# Designing a Minibinder Against a Sorghum Zinc-Binding Domain

## The starting design and how it sat

The target was the reverse transcriptase zinc-binding domain-containing protein from *Sorghum bicolor*, possibly one domain of a longer chain.

Target sequence: MHERRSRPRARLADRRARHGLEARDVCFLCDQASETIDHIVAACPYTRELWHHILQALHLQLPAGTASSLIWWRRIRALASGQRRKGLDTLFALVSWHVWKERNARCFRDASATINDLLQLITMEADRWINAGATGLAVLARS

Against it we set a minibinder of 64 residues.

Starting design: QNKEKPAESALKQFAEDIGDNPEMLLFLAEALLSAFDDEDDEFKKKFKKKLRKEIKKALKKKKQ

This is the structural model for those sequences.
Amino acid sequence: MHERRSRPRARLADRRARHGLEARDVCFLCDQASETIDHIVAACPYTRELWHHILQALHLQLPAGTASSLIWWRRIRALASGQRRKGLDTLFALVSWHVWKERNARCFRDASATINDLLQLITMEADRWINAGATGLAVLARS
Amino acid sequence: QNKEKPAESALKQFAEDIGDNPEMLLFLAEALLSAFDDEDDEFKKKFKKKLRKEIKKALKKKKQ
Repeated sequence: MHERRSRPRARLADRRARHGLEARDVCFLCDQASETIDHIVAACPYTRELWHHILQALHLQLPAGTASSLIWWRRIRALASGQRRKGLDTLFALVSWHVWKERNARCFRDASATINDLLQLITMEADRWINAGATGLAVLARS
Repeated sequence: QNKEKPAESALKQFAEDIGDNPEMLLFLAEALLSAFDDEDDEFKKKFKKKLRKEIKKALKKKKQ
């Protein structure tokens, strides 16, 4: 008699290994489209709503949407120049990382944050990065 | 008695959270490296080194 192979182990690593054996593509953030990096980062309605709030708080206009993460990154960073542009590059990495973490929470822990909850987490992390010397992000936040 | 900066703590969580998706790791690594160009050289060096190590680890797993 062998141990059960379907027993869950520690959360993410074990579930991701089991999950990878089935081809399931629906985005855990919006439930509307195939889950790709380009979707999660740029095209997903959840991610675009998050960016709308972030850019509005920075007094910047939300650029036109896109299906490409690289084009989206270029559109975001084009909203500023100099140190503020470096701040937007930093913010892009920070937001994309938090969106991926939220996707994992929904996928592996059946837990979800509201847009407002995620905005608060991103703001707290941005403050931590500023205190650690993310100068471009600090310049951006003052504007 | 290591003083761990918040960015270093976030990097560890980042690597743990997305280490099983090497394409997302590569995408975010490029963005993070670009974002830290104007940080001090020693911090950037440690950050880049640690990130490359985690990317290498994730890519090795996918080759299997």

How did it sit? The model could not settle on a position for it, so no contact between binder and target could be read with any trust. Whenever I speak of an effect on binding, I mean something a computer predicted; the structures were computed too, and nothing was measured.

Each candidate below was compared with the parent sequence, the best design up to that point.

## E16A, D20P, E23F and A35I

The first candidate carried four substitutions in the binder: E16A in helix 1, D20P in the loop after it, and E23F and A35I in helix 2. With the parent sequence unplaced, none of the old residues had a dependable contact.

This candidate ranked worse, and the parent sequence stayed. The new residues had no reliable placement either, so the contacts could not explain the result.

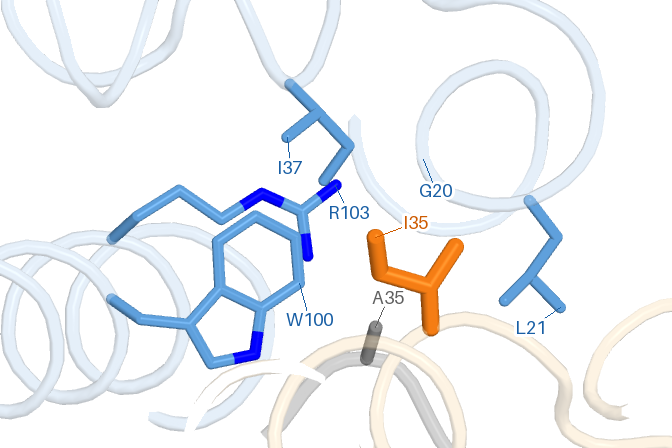
Close-up of A35I, the old binder laid onto the new pose, with the old side chain gray, the new one orange and target residues including I37, W100 and R103 blue. Here and below, any dashes link polar atoms that lie close in one sampled model; some don't hold up in repeat predictions, and the text doesn't count them.

## F14Y, N21S, M24L and L28F

Next came F14Y in helix 1, N21S in the loop, and M24L and L28F in helix 2. These were mostly gentle swaps of one apolar or aromatic residue for another. Again, the old residues had no trustworthy contacts.

Computed binding went down, and the parent sequence was kept. The pose remained unsettled, so no single substitution could be blamed.

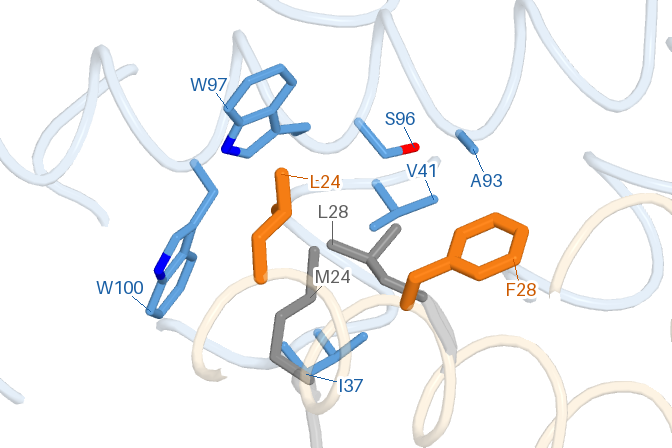
Close-up of L28F and M24L, with target residues including I37, V41, W97 and W100.

## F27L

This candidate changed one residue, F27 in helix 2, from a large aromatic ring to a smaller, flexible aliphatic chain. What F27 had touched was unknown.

The modelled interface improved by a wide margin, and F27L became part of the parent sequence. The binder now had a confident position, with L27 resting against the target's V41 and F92. Leucine probably suited this apolar patch by size.

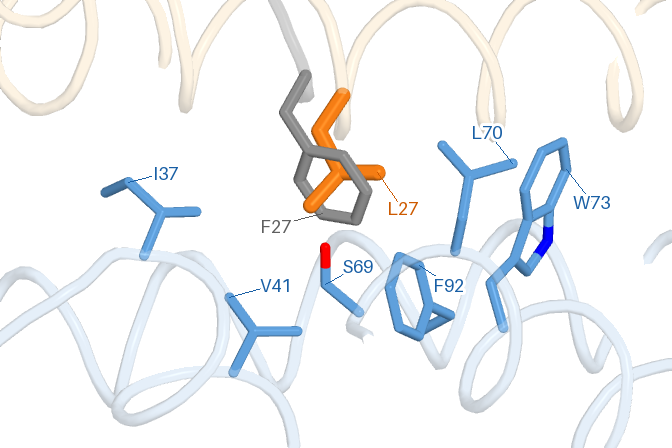
Close-up of F27L, with target residues including V41, W73 and F92.

## K3Q, E30M and A35E

With a pose in hand, old contacts could be read. Binder K3 lay against the target's N131, E30 against W73, and A35 against K86, D89 and T90. The candidate combined K3Q, E30M and A35E.

It ranked far worse, and the parent sequence stood. The confident placement was lost, and all three contacts with it. A35E did put a negative charge where D89 had been a neighbour, which may have hurt, but the three changes cannot be separated.

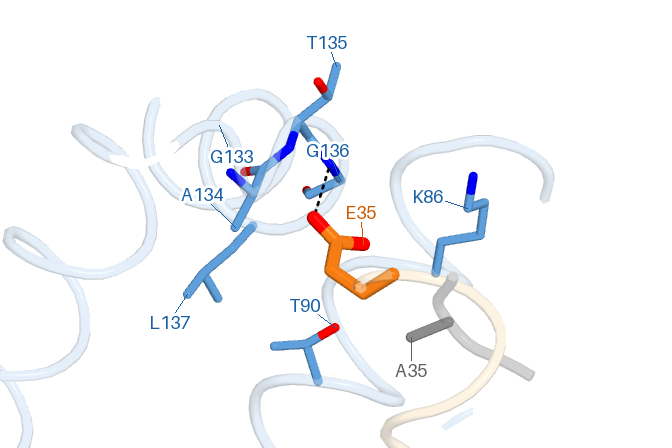
Close-up of A35E, with target residues including K86, T90 and A134.

## I18A

I18, in the loop after helix 1, was packed against two target tryptophans, W97 and W100. I18A trimmed it to a methyl group.

The candidate ranked worse and was not carried forward. A18 only grazed W100. Elsewhere S34 gained W73 and a hydrogen bond to R77, while L28 lost F92, F36 lost W129 and F43 lost A134. The likely reason is the apolar surface lost beside the tryptophans.

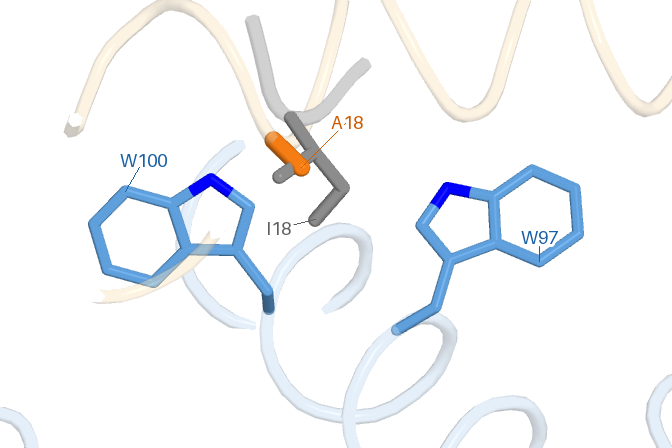
Close-up of I18A, with target residues W97 and W100.

## A35V, F43R and F47Y

A35 still sat by K86, D89 and T90. In helix 3, F43 touched the target's A132, G133 and A134, and F47 touched W129. The candidate made A35V, F43R and F47Y together.

Computed binding went down sharply, so the parent sequence remained. No confident contact survived at any of the three positions. F43R swapped an apolar ring for a charge beside small, mostly apolar residues, a plausible problem, though not one this mixture could isolate.

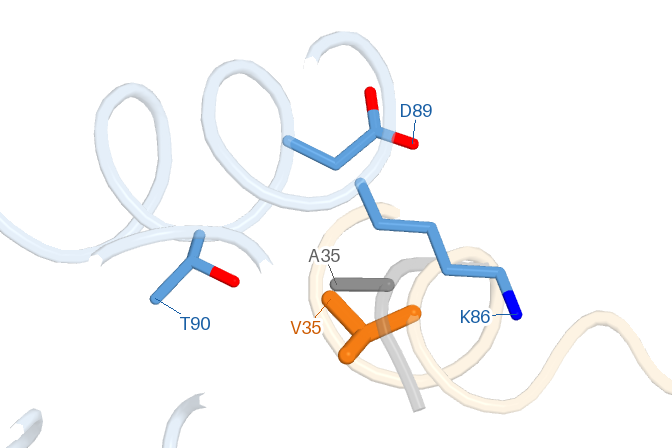
Close-up of A35V, with target residues K86, D89 and T90.

## F14V

F14 in helix 1 lay against the target's W97. F14V kept the position apolar but removed the ring.

That alone was expected to hurt badly, and the parent sequence was retained. V14 still touched W97, but L28 lost F92 and F36 lost W129. Valine probably offered W97 too little surface, and no aromatic partner.

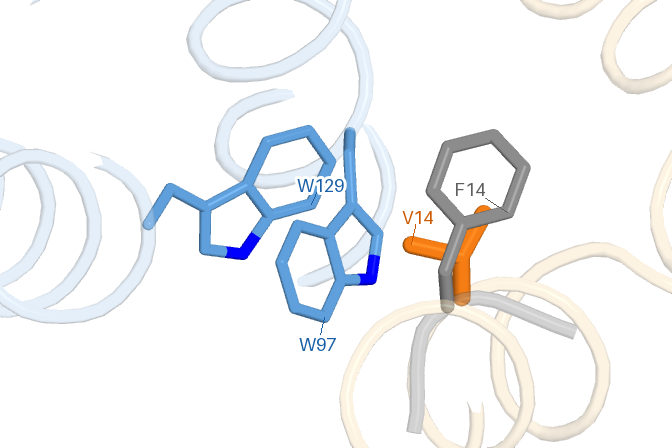
Close-up of F14V, with target residues W97 and W129.

## D17E

D17, near the end of helix 1, was busy. It hydrogen-bonded to the target's W97, packed against W97 and K101, formed a salt bridge with K101, and made a backbone hydrogen bond to W100. D17E kept the charge and lengthened the side chain.

The candidate ranked far worse and was set aside. E17 kept both hydrogen bonds and still touched K101, but the salt bridge and the packing on W97 were gone. The longer chain seems to have fitted poorly, even with the same charge.

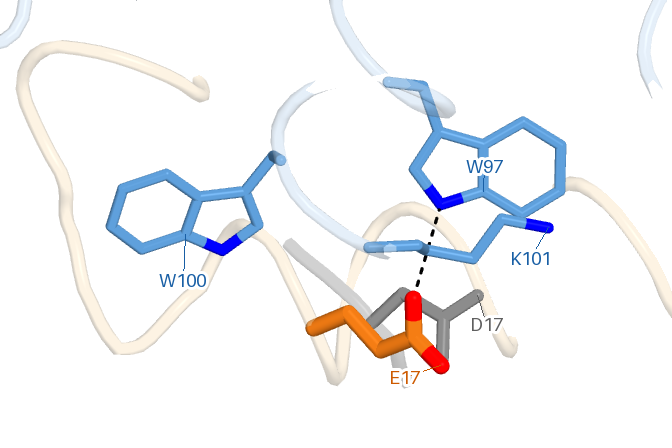
Close-up of D17E, with target residues W97, W100 and K101.

## P6F, S9F and Q13K

Three substitutions fell along helix 1. P6 touched the target's A132, S9 had no steady contact, and Q13 lay against W97. They became P6F, S9F and Q13K.

This candidate ranked better, and all three changes entered the parent sequence. F6 now reached W129, A132 and A134, while K13 stayed on W97 and F9 made no steady contact. F14 also gained W129, though I18 lost W97. The added aromatic surface at position 6 probably helped, but the trio shares the credit.

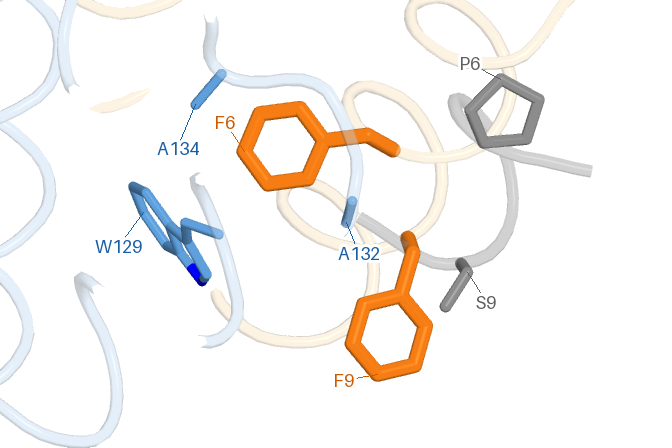
Close-up of P6F and S9F, the old binder laid onto the new pose, with target residues W129, A132 and A134.

## L27W, S34W and D38Y

L27 rested on V41 and F92, S34 on W73, and D38, in the loop after helix 2, on K86. The candidate brought in three large aromatics: L27W, S34W and D38Y.

The modelled interface deteriorated severely, and the parent sequence held. Yet W27 touched more of the target than before, adding I37, L70 and S96, and W34 added L70 and D89. E30 and A31 both lost W73. Crowding is a fair guess; more contact did not mean a better prediction.

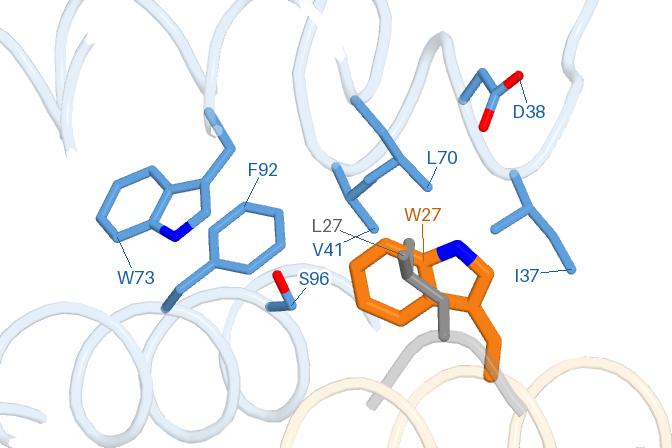
Close-up of L27W, with target residues including I37, V41, L70 and F92.

## A31F

A31 in helix 2 sat against the target's W73 and F92. A31F put a full ring there.

It ranked worse and was dropped. F31 kept both neighbours and added A93, but L27 lost V41 and F92, and E30 lost W73. The ring probably took up room its neighbours needed.

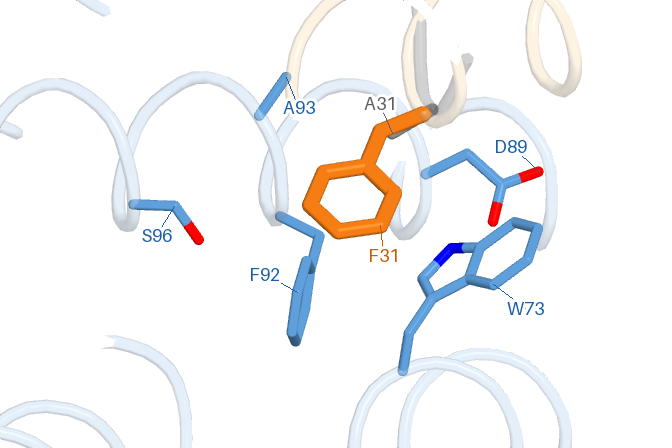
Close-up of A31F, with target residues including W73, F92 and A93.

## D17N

In the current parent sequence, D17 hydrogen-bonded to W97, packed against W97 and K101, and made a backbone hydrogen bond to N104. D17N kept nearly the same shape and removed the negative charge.

Computed binding went down, and D17 stayed. Every listed contact survived, so contacts alone do not explain the drop. Losing a negative charge beside the positive K101 is the likeliest cause.

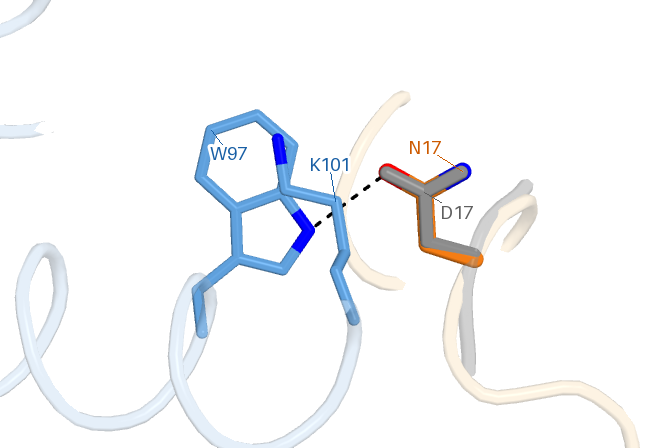
Close-up of D17N, with target residues W97 and K101.

## D17A, N21L, A31D and D38N

This candidate changed D17, with the contacts just described; N21, which touched W100; A31, on W73 and F92; and D38, on K86. The substitutions were D17A, N21L, A31D and D38N.

It ranked far worse, leaving the parent sequence unchanged. The confident pose disappeared. Two negative charges near target lysines were removed and one was placed among aromatics, which may have contributed, but the four effects are tangled.

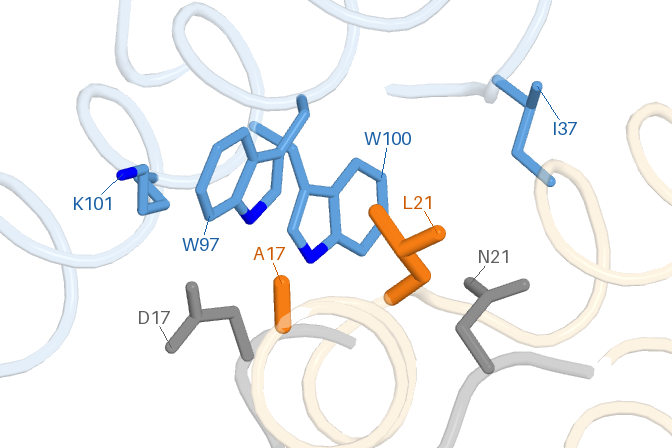
Close-up of D17A and N21L, the variant laid onto the earlier design's pose, with target residues including I37, W97 and K101.

## K5E

K5 in helix 1 had no steady contact with the target. K5E reversed its charge.

The ranking hardly moved, and the parent sequence kept its lysine. E5 made no steady contact either, which fits a position that then had little to do with the target.

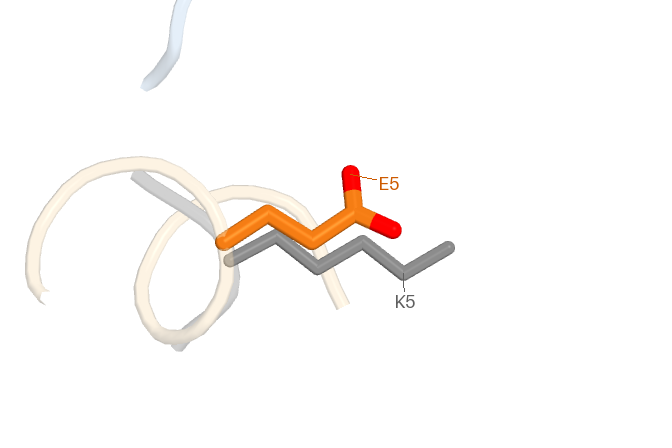
Close-up of K5E, with no target residue close enough to be drawn.

## N2P, I18A, G19P and S34A

N2 only brushed the target's A132, I18 packed against W100, G19 had no steady contact, and S34 sat on W73. The candidate combined N2P, I18A, G19P and S34A, so I18A returned in new company.

This time computed binding went up, and all four substitutions were adopted. P19 now packed against W97 and W100, while A18 barely met W97. P2 reached T135, A34 touched W73 and D89, and the K5 side chain hydrogen-bonded to the backbone of N131. P19 may have made up for the apolar surface lost at position 18, though the four were never tested apart.

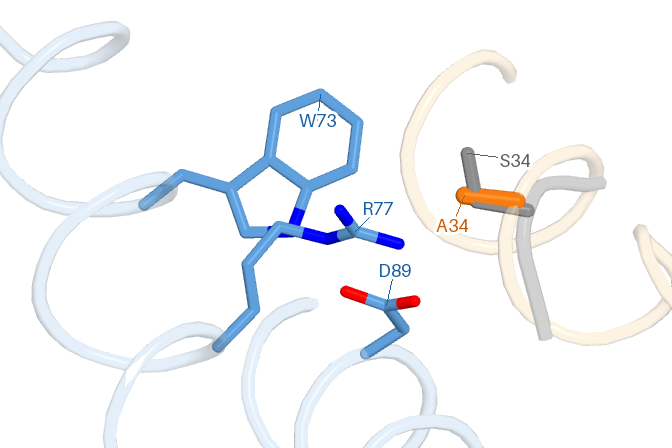
Close-up of S34A, with target residues W73, R77 and D89.

## L28I

L28 in helix 2 lay against the target's A93, S96 and W97. L28I swapped it for an isomer of equal size.

The candidate ranked about level, so the parent sequence kept L28. I28 touched the same three residues, as one might expect from two similar aliphatic chains.

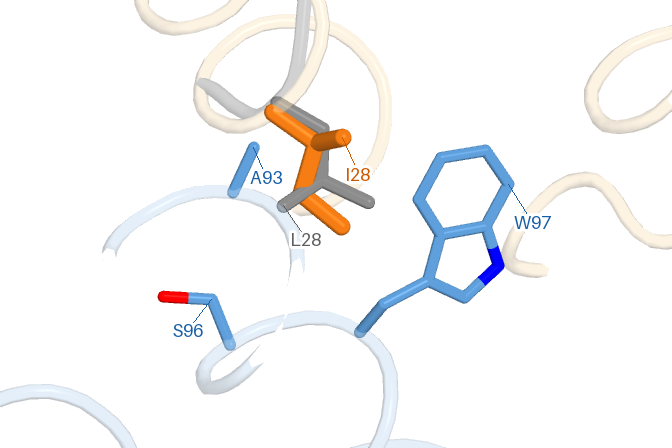
Close-up of L28I, with target residues A93, S96 and W97.

## The best design

The best design was therefore the parent sequence carrying F27L, then P6F, S9F and Q13K, then N2P, I18A, G19P and S34A. It ranked far better than the starting design, with a confident predicted interface.

Best design: QPKEKFAEFALKKFAEDAPDNPEMLLLLAEALLAAFDDEDDEFKKKFKKKLRKEIKKALKKKKQ

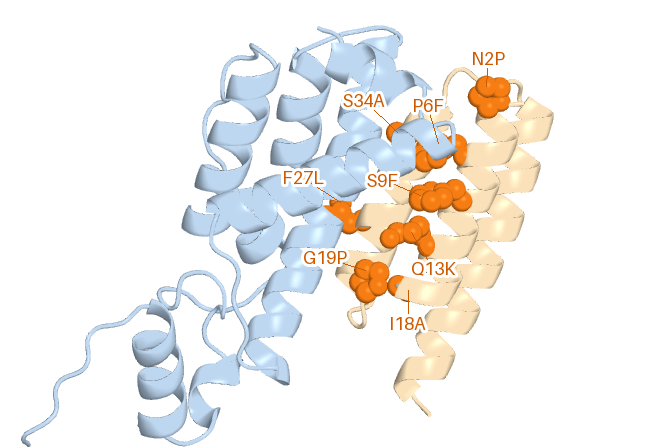
The whole final complex, target pale blue and binder pale orange, with the side chains that differ from the start as orange spheres.

## What this target wants from a binder

The predictions favored an apolar face on two binder helices, with charges placed at its edges.

In helix 2, position 27 favored leucine, against V41 and F92; phenylalanine was far worse, and tryptophan failed in a mixture. Position 28 accepted leucine or isoleucine equally. Position 31 favored alanine beside W73, since phenylalanine alone hurt. Alanine also looked safest at 35, although every alternative there came with other changes. At 34, alanine arrived in a successful group and tryptophan in a failed one.

In helix 1, position 14 favored phenylalanine against W97. Phenylalanines at 6 and 9 met the patch around W129 and A132 in the best design, and K13 paired with E125, but these three earned their place only as a group.

Position 17 asked for aspartate specifically, near K101: glutamate and asparagine each did worse alone. D38 and E39 likewise faced K86 with suitable charge, though position 38 was only tested in mixtures. In the loop, the tryptophans W97 and W100 favored apolar cover, from I18 or, it seems, from P19.

What to avoid, then, is bulk where the helix sits close, charge reversal or loss beside the target's lysines, and the assumption that more contacts mean stronger predicted binding.